User: The site on this Listeria methylated-DNA--[protein]-cysteine S-methyltransferase combines hydrophobic side chains with a glycine-rich loop and a few charges. How can a binder cover the greasy surface while satisfying the polar groups beside it?

The target: MEISSLESPLGKLDLVVQNSYVTRISYGAKGLHETGSQEEKRVMNQLKEELTAYFSGELQQFQIDFQISGTPFEQSVYQTLLTIPYGEFWSYKEVARAIQNESSVRAVGQANRKNPLPILVPCHRVVQENGKLGGYNGADFQTKVALLELEMNHKNDFWT

The starting 85-residue minibinder: MSERLREAARYVREFLLENLSPDFARYLRLQARVMGLSKEEAKEVFKEAVKGSPEAEPIVEFLRGLPDDELRKVFDEETIRYIKQ

Here is the predicted structure of the unmutated complex.
Amino acid sequence: MEISSLESPLGKLDLVVQNSYVTRISYGAKGLHETGSQEEKRVMNQLKEELTAYFSGELQQFQIDFQISGTPFEQSVYQTLLTIPYGEFWSYKEVARAIQNESSVRAVGQANRKNPLPILVPCHRVVQENGKLGGYNGADFQTKVALLELEMNHKNDFWT
Amino acid sequence: MSERLREAARYVREFLLENLSPDFARYLRLQARVMGLSKEEAKEVFKEAVKGSPEAEPIVEFLRGLPDDELRKVFDEETIRYIKQ
Repeated sequence: MEISSLESPLGKLDLVVQNSYVTRISYGAKGLHETGSQEEKRVMNQLKEELTAYFSGELQQFQIDFQISGTPFEQSVYQTLLTIPYGEFWSYKEVARAIQNESSVRAVGQANRKNPLPILVPCHRVVQENGKLGGYNGADFQTKVALLELEMNHKNDFWT
Repeated sequence: MSERLREAARYVREFLLENLSPDFARYLRLQARVMGLSKEEAKEVFKEAVKGSPEAEPIVEFLRGLPDDELRKVFDEETIRYIKQ
């Protein structure tokens, strides 16, 4: 298992690679380090390169391989999130409709908050209905604002 | 002002009341873009959020302590004068 960290506009990120896959990205890094295999180091280097390019606006689609943990419902949510294009957004209701379970809006929101691979799996591209960003309290909201702002600004500058 | 814009203003007011922050302009700019408001509509919404109800007084008091240049990012000059009194 390879564990490393990366400085970002969101603060320090903890990154975990197991075998040939990214398995976790975490905000609020504890600075843990673990040295893995040469293959895991290569995957970690690719992850850092792609994240760096993403934060600079040069990368809009990740090529890195990752594995998403979660219940079958949570994985259906995450697979649906992966279909939301860079710089675009859906409502929680649209995600629930896309997984053919319109009554699951609250559970979709809970799955979105538990996302083990933020940035790669774009939980930040989901907003409340009518374009409302939702609750402002907590690190999850600040992360959503930063990532959406980054993506939308590299598509168009609204306030100039 | 249309009902769509009045609803947006009520939402922005409630959001600000719950989350007073020096980063308010950044959040409001993004919120306007995600709501699909034009720049002109957004300025009307933000003005209504701070002037449209006595319930906004805690927002006005907080914003009064911020630099005018930060307020100018989202408010017109008339609204800034109202905030600064």

Reply: That depends on how each side chain fits its surroundings. Every structure and binding outcome here is computed rather than measured.

User: Binder Val34, in helix 2, rests against target Phe89, Val127, Gly131 and Leu133. Does p.Val34Arg disrupt association?

Reply: Yes, predicted association is severely disrupted, so the starting design remains the running best. No reliable binding pose emerges, probably because this hydrophobic pocket cannot accommodate a long, charged side chain.

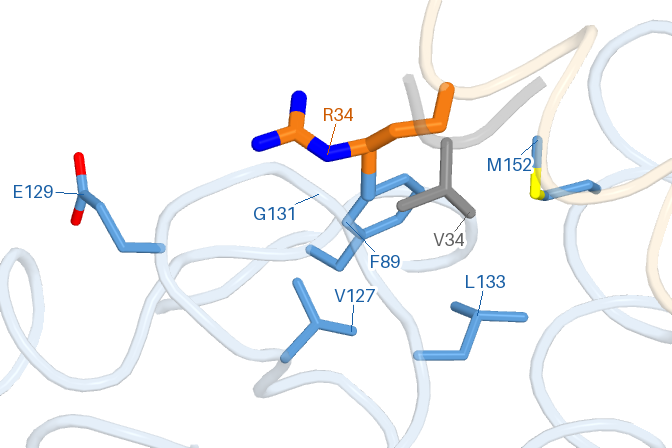
The p.Val34Arg site, with the old side chain gray, the new one orange and target residues, including Phe89, Val127 and Leu133, blue. These views use one predicted model apiece and draw its polar contacts as dashes; the description keeps to bonds found in a majority of the models.

User: Binder Phe15 touches target Tyr136 and Phe141, while binder Gln31 hydrogen-bonds to the target backbone at Gly131 and Leu133. With p.Phe15His/p.Gln31Met, should we expect improvement?

Reply: No, expect a steep decline, and the pair is dropped. The binder cannot be placed with confidence. Methionine cannot reproduce glutamine's hydrogen bonds, though either mutation could be responsible.

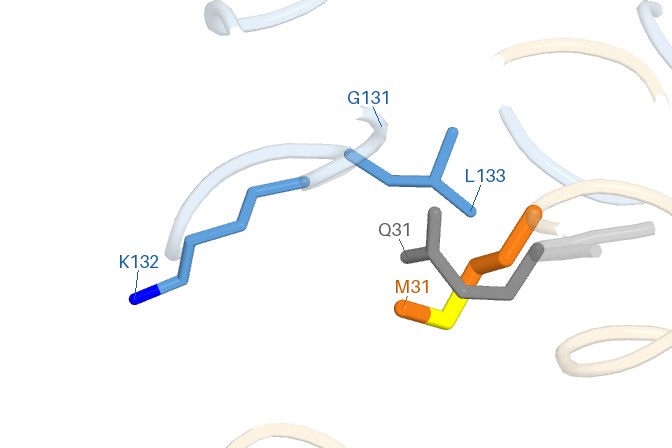
The p.Gln31Met site beside target Gly131, Lys132 and Leu133.

User: Back in the pocket by target Phe89 and Val127, how does p.Val34Leu compare with the running best in affinity?

Reply: It is predicted to outperform it and becomes the running best. Leucine gives up target Val127 but keeps Phe89, Gly131 and Leu133 and reaches Leu148 and Met152. Binder Arg29 also gains a backbone hydrogen bond to target Trp159. Unlike arginine, leucine adds reach without charge, which likely fills the pocket better.

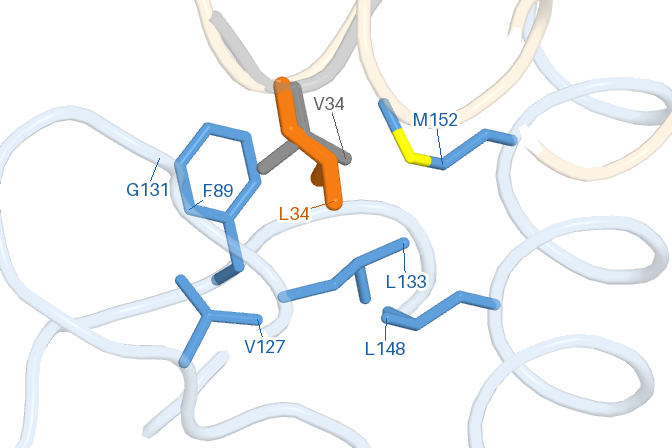
The p.Val34Leu site among target Phe89, Val127, Leu133, Leu148 and Met152.

User: Binder Glu18 grazes target Gly135 and Tyr136, binder Lys39 lies against target Phe158 and Trp159, and binder Glu70 has no lasting contact. Would p.Glu18Ala/p.Lys39Glu/p.Glu70Val disrupt binding?

Reply: No, modelled binding looks undisturbed, and the running best stands. Binder Ala18 and Val70 make no stable contact, and Glu39 retains only target Trp159. The binder's Arg29 bond and Arg33's contact with target Phe158 disappear, suggesting this edge contributes little.

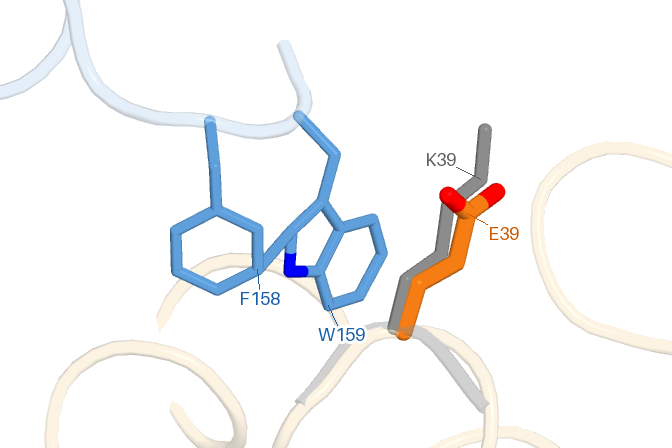
The p.Lys39Glu site beside target Phe158 and Trp159.

User: Binder Arg26 forms a salt bridge with target Glu149, Met35 brushes target Asn130 and Gly131, and Lys39 meets target Phe158 and Trp159. Any binding penalty from p.Arg26Lys/p.Met35Arg/p.Lys39Arg?

Reply: Yes, a large predicted penalty, so none is kept. Binder Lys26 touches target Glu149 without the bridge, and Arg35 brings positive charge near target Lys132. Binder Arg39 gains a hydrogen bond to the target's Phe158 backbone, but Tyr11 loses its bond to target Gly134. Poorer electrostatics may outweigh the gain.

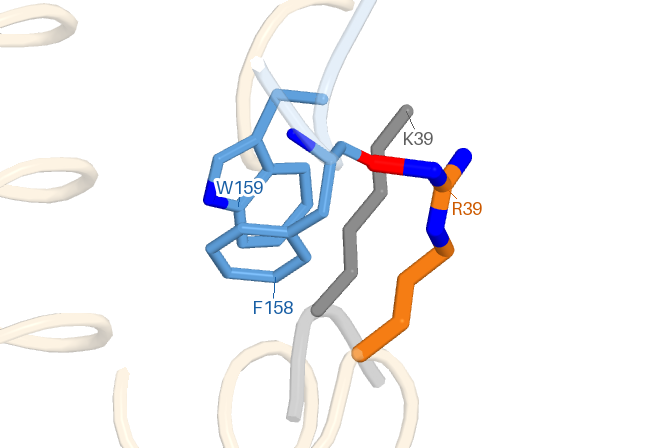
The p.Lys39Arg site beside target Phe158 and Trp159.

User: In the running best, Phe15 contacts target Leu133 and Phe141, and Arg26 pairs with target Glu149. Does p.Phe15Gly/p.Arg26Lys disrupt association?

Reply: Yes, association is predicted to weaken, and the pair is discarded. Binder Gly15 only skims target Tyr136, and Lys26 again lacks the salt bridge. Lysine's shorter reach may matter, though this round cannot separate that from losing the aromatic ring.

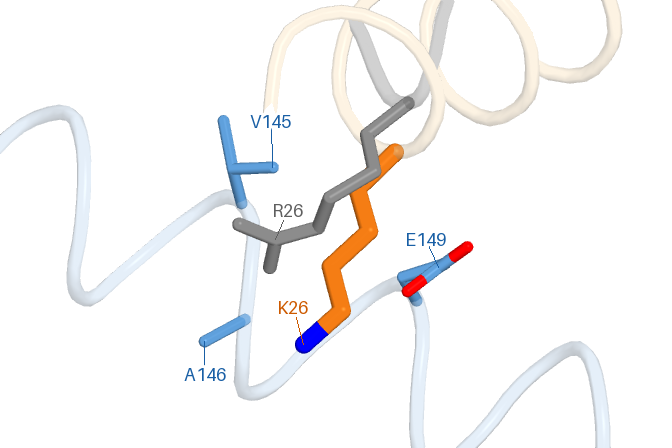
The p.Arg26Lys site near target Val145, Ala146 and Glu149.

User: Suppose binder Lys39, against target Phe158 and Trp159, changes too. Should we expect p.Phe15Gly/p.Arg26Lys/p.Lys39Glu to improve the binder?

Reply: No, expect a decline, leaving the running best unchanged. Binder Lys26 touches target Val145 and Glu149 with no bridge, Gly15 makes little contact, and Glu39 keeps only target Trp159. The mutations shared with the previous round probably account for the loss.

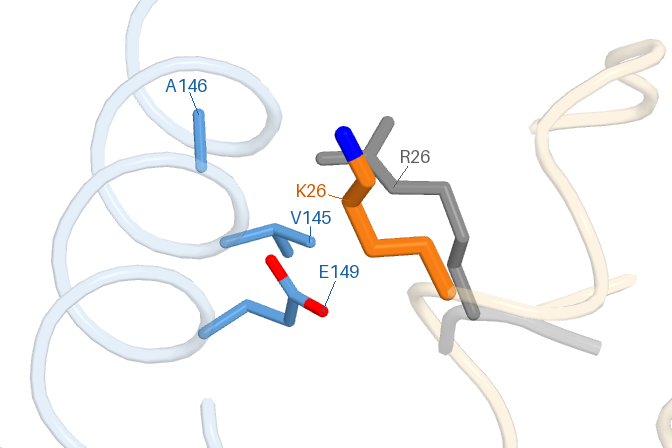
The p.Arg26Lys site in this variant, with target Val145, Ala146 and Glu149.

User: Binder Leu37, in a loop, just reaches target Phe158, which binder Lys39 contacts along with Trp159. How does p.Leu37Phe/p.Lys39Glu compare in affinity?

Reply: It closely matches the running best in the predictions and is not adopted. Binder Phe37 merely grazes target Trp159, while Glu39 rests on it. That tryptophan gains binder Ala32 and loses Phe46, so contacts seem to be traded without benefit.

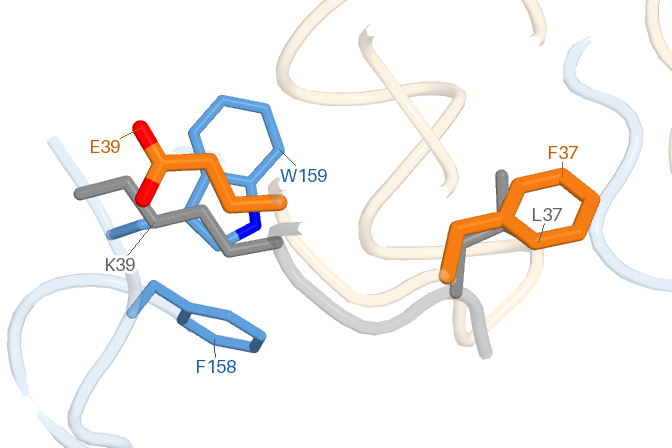
The p.Leu37Phe/p.Lys39Glu sites with target Phe158 and Trp159.

User: Would p.Lys39Glu/p.Glu70Val disrupt binding? It replaces that same lysine and the noncontacting glutamate in binder helix 5.

Reply: No, computed binding is about the same, so the running best stays. Binder Glu39 keeps target Trp159, and Val70 finds no steady partner. Binder position 39 apparently needs no positive charge.

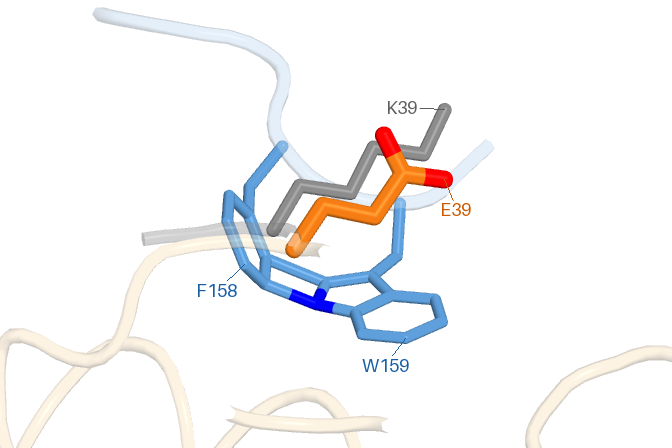
The p.Lys39Glu site with target Phe158 and Trp159.

User: Binder Phe15 contacts target Leu133 and Phe141, Arg26 bridges to target Glu149, and Gln31 bonds to the target loop's backbone. Any penalty from p.Phe15Leu/p.Arg26Leu/p.Gln31Gly?

Reply: Yes, a heavy one is predicted, and the set is rejected. There is no trustworthy pose to inspect, but removing both a salt bridge and the glutamine's hydrogen bonds is a plausible cause.

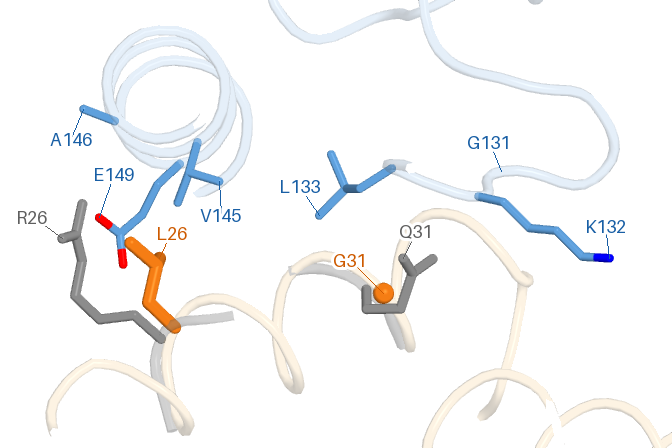
The p.Arg26Leu/p.Gln31Gly sites, overlaid on the earlier design's pose, with target Gly131, Leu133, Val145 and Glu149.

User: Binder Glu7 currently has no stable contact, Phe15 meets target Leu133 and Phe141, and Tyr27 meets target Phe141 and Val145. Does p.Glu7Asp/p.Phe15Gly/p.Tyr27Val disrupt association?

Reply: No, predicted association is promoted, and all three enter the running best. Binder Asp7 forms a salt bridge with target Lys132, Val27 sits against target Tyr136 and Phe141, and Gly15 brushes that tyrosine. Target Tyr136 also gains packing from binder Tyr11 and hydrogen bonds from Gln31 and, at its backbone, Glu18. Removing two bulky rings may let the target loop settle closer. No single mutation earns the credit, and the same glycine appeared in weaker variants.

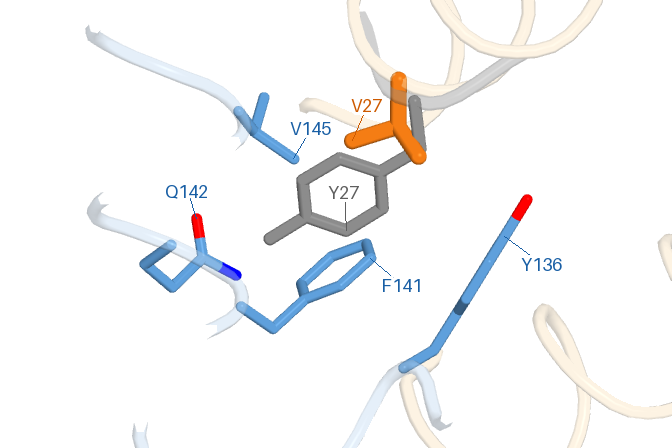
The p.Tyr27Val site among target Tyr136, Phe141, Gln142 and Val145.

User: Binder Tyr11 contacts target Lys132 and Tyr136 and bonds to the Leu133 and Gly134 backbone. Binder Leu30 covers target Leu133, Val145 and Leu148, and Arg33 hydrogen-bonds to target Met152, Asn153 and Asn156. Should we expect improvement from p.Tyr11Lys/p.Leu30Met/p.Arg33Gly?

Reply: No, expect a sharp decline, and nothing carries forward. The pose is too uncertain to read. The lysine may repel target Lys132, and glycine removes arginine's bonding groups, but the effects cannot be separated.

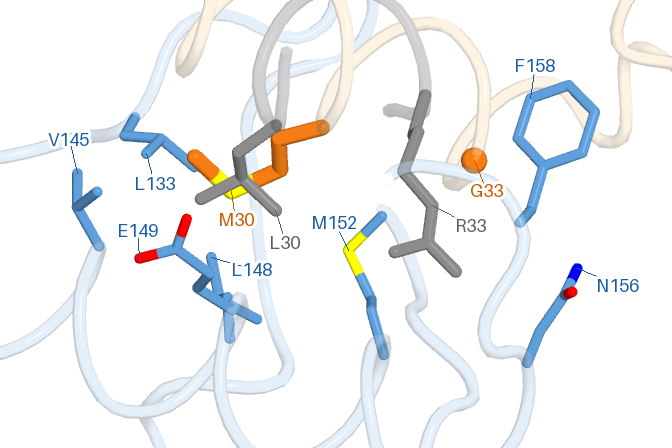
The p.Leu30Met/p.Arg33Gly sites with target Leu133, Val145, Leu148, Met152 and Asn156.

User: Binder Tyr11 and Leu30 still have those contacts, and Lys39 now touches only target Trp159. How does p.Tyr11His/p.Leu30Phe/p.Lys39His compare in affinity?

Reply: It is predicted to fall short and is set aside. Binder Phe30 adds target Glu149 and Met152, but His11 loses target Tyr136 and the Gly134 bond, and His39 has no steady partner. Binder Arg26 also stops packing against target Glu149. A looser hold on the loop, or crowding by phenylalanine, could explain it.

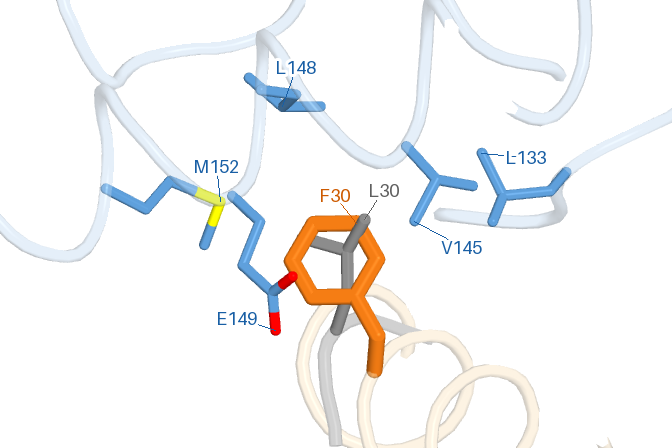
The p.Leu30Phe site among target Leu133, Val145, Leu148, Glu149 and Met152.

User: Binder Ser21 sits in a loop without lasting target contact, while Lys39 touches target Trp159. Would p.Ser21Met/p.Lys39Glu disrupt binding?

Reply: No, it enhances predicted binding and becomes the running best. Binder Met21 reaches target Phe141, while Glu39 has no stable contact. Since p.Lys39Glu appeared in several neutral combinations, the new hydrophobic contact is the likelier cause, though it is not isolated.

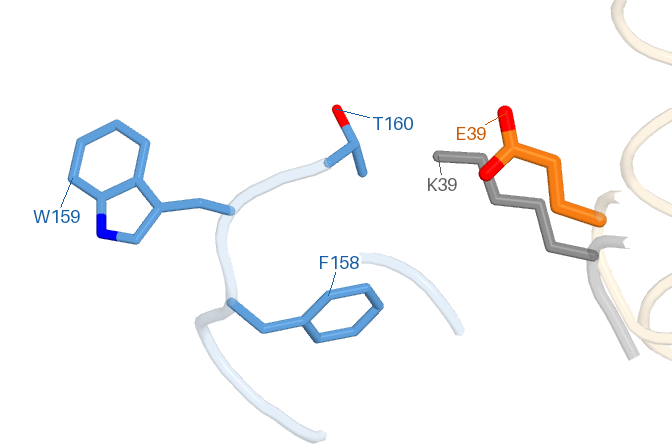
The p.Lys39Glu site with target Phe158, Trp159 and Thr160.

User: Binder Gln31 now hydrogen-bonds to target Tyr136 as well as the Gly131 and Leu133 backbone. Any penalty from p.Gln31Met alone?

Reply: Yes, a large predicted penalty, so glutamine stays. Methionine touches target Tyr136 but makes none of those bonds, and binder Glu18 and Val27 lose their hold on that tyrosine. The amide likely anchors the target loop in a way that a nonpolar chain of similar size cannot.

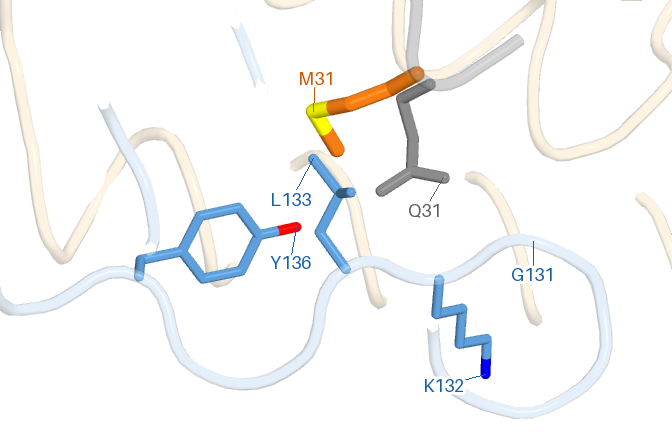
The p.Gln31Met site with target Gly131, Lys132, Leu133 and Tyr136.

User: Which design is best overall?

Reply: The one carrying p.Glu7Asp/p.Phe15Gly/p.Ser21Met/p.Tyr27Val/p.Val34Leu/p.Lys39Glu. It is predicted to bind far better than the start, with a confidently modelled interface.

Its sequence: MSERLRDAARYVREGLLENLMPDFARVLRLQARLMGLSEEEAKEVFKEAVKGSPEAEPIVEFLRGLPDDELRKVFDEETIRYIKQ

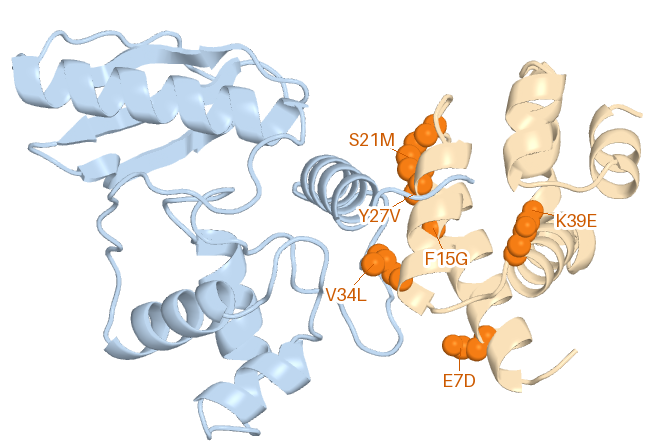
The final complex, with the target pale blue, the binder pale orange and side chains that differ from the start as orange spheres.

User: What does this target want from a binder?

Reply: The predictions favor an interface built on binder helix 2, most clearly leucine at 34 in the pocket by target Phe89 and glutamine at 31 bonding to the loop backbone. Combined mutations also support keeping binder Leu30 on the hydrophobic patch, Arg26 opposite target Glu149, Arg33 bonding to target Met152 and Asn153, and Tyr11 along the target loop.

Around that core, they favor binder Asp7, Gly15 and Val27 as a set, and probably methionine at 21 against target Phe141. Binder positions 39 and 70 appear tolerant. The predictions argue against arginine at 34 and losing the amide at 31 and, less directly, against shortening Arg26 or placing positive charge beside target Lys132.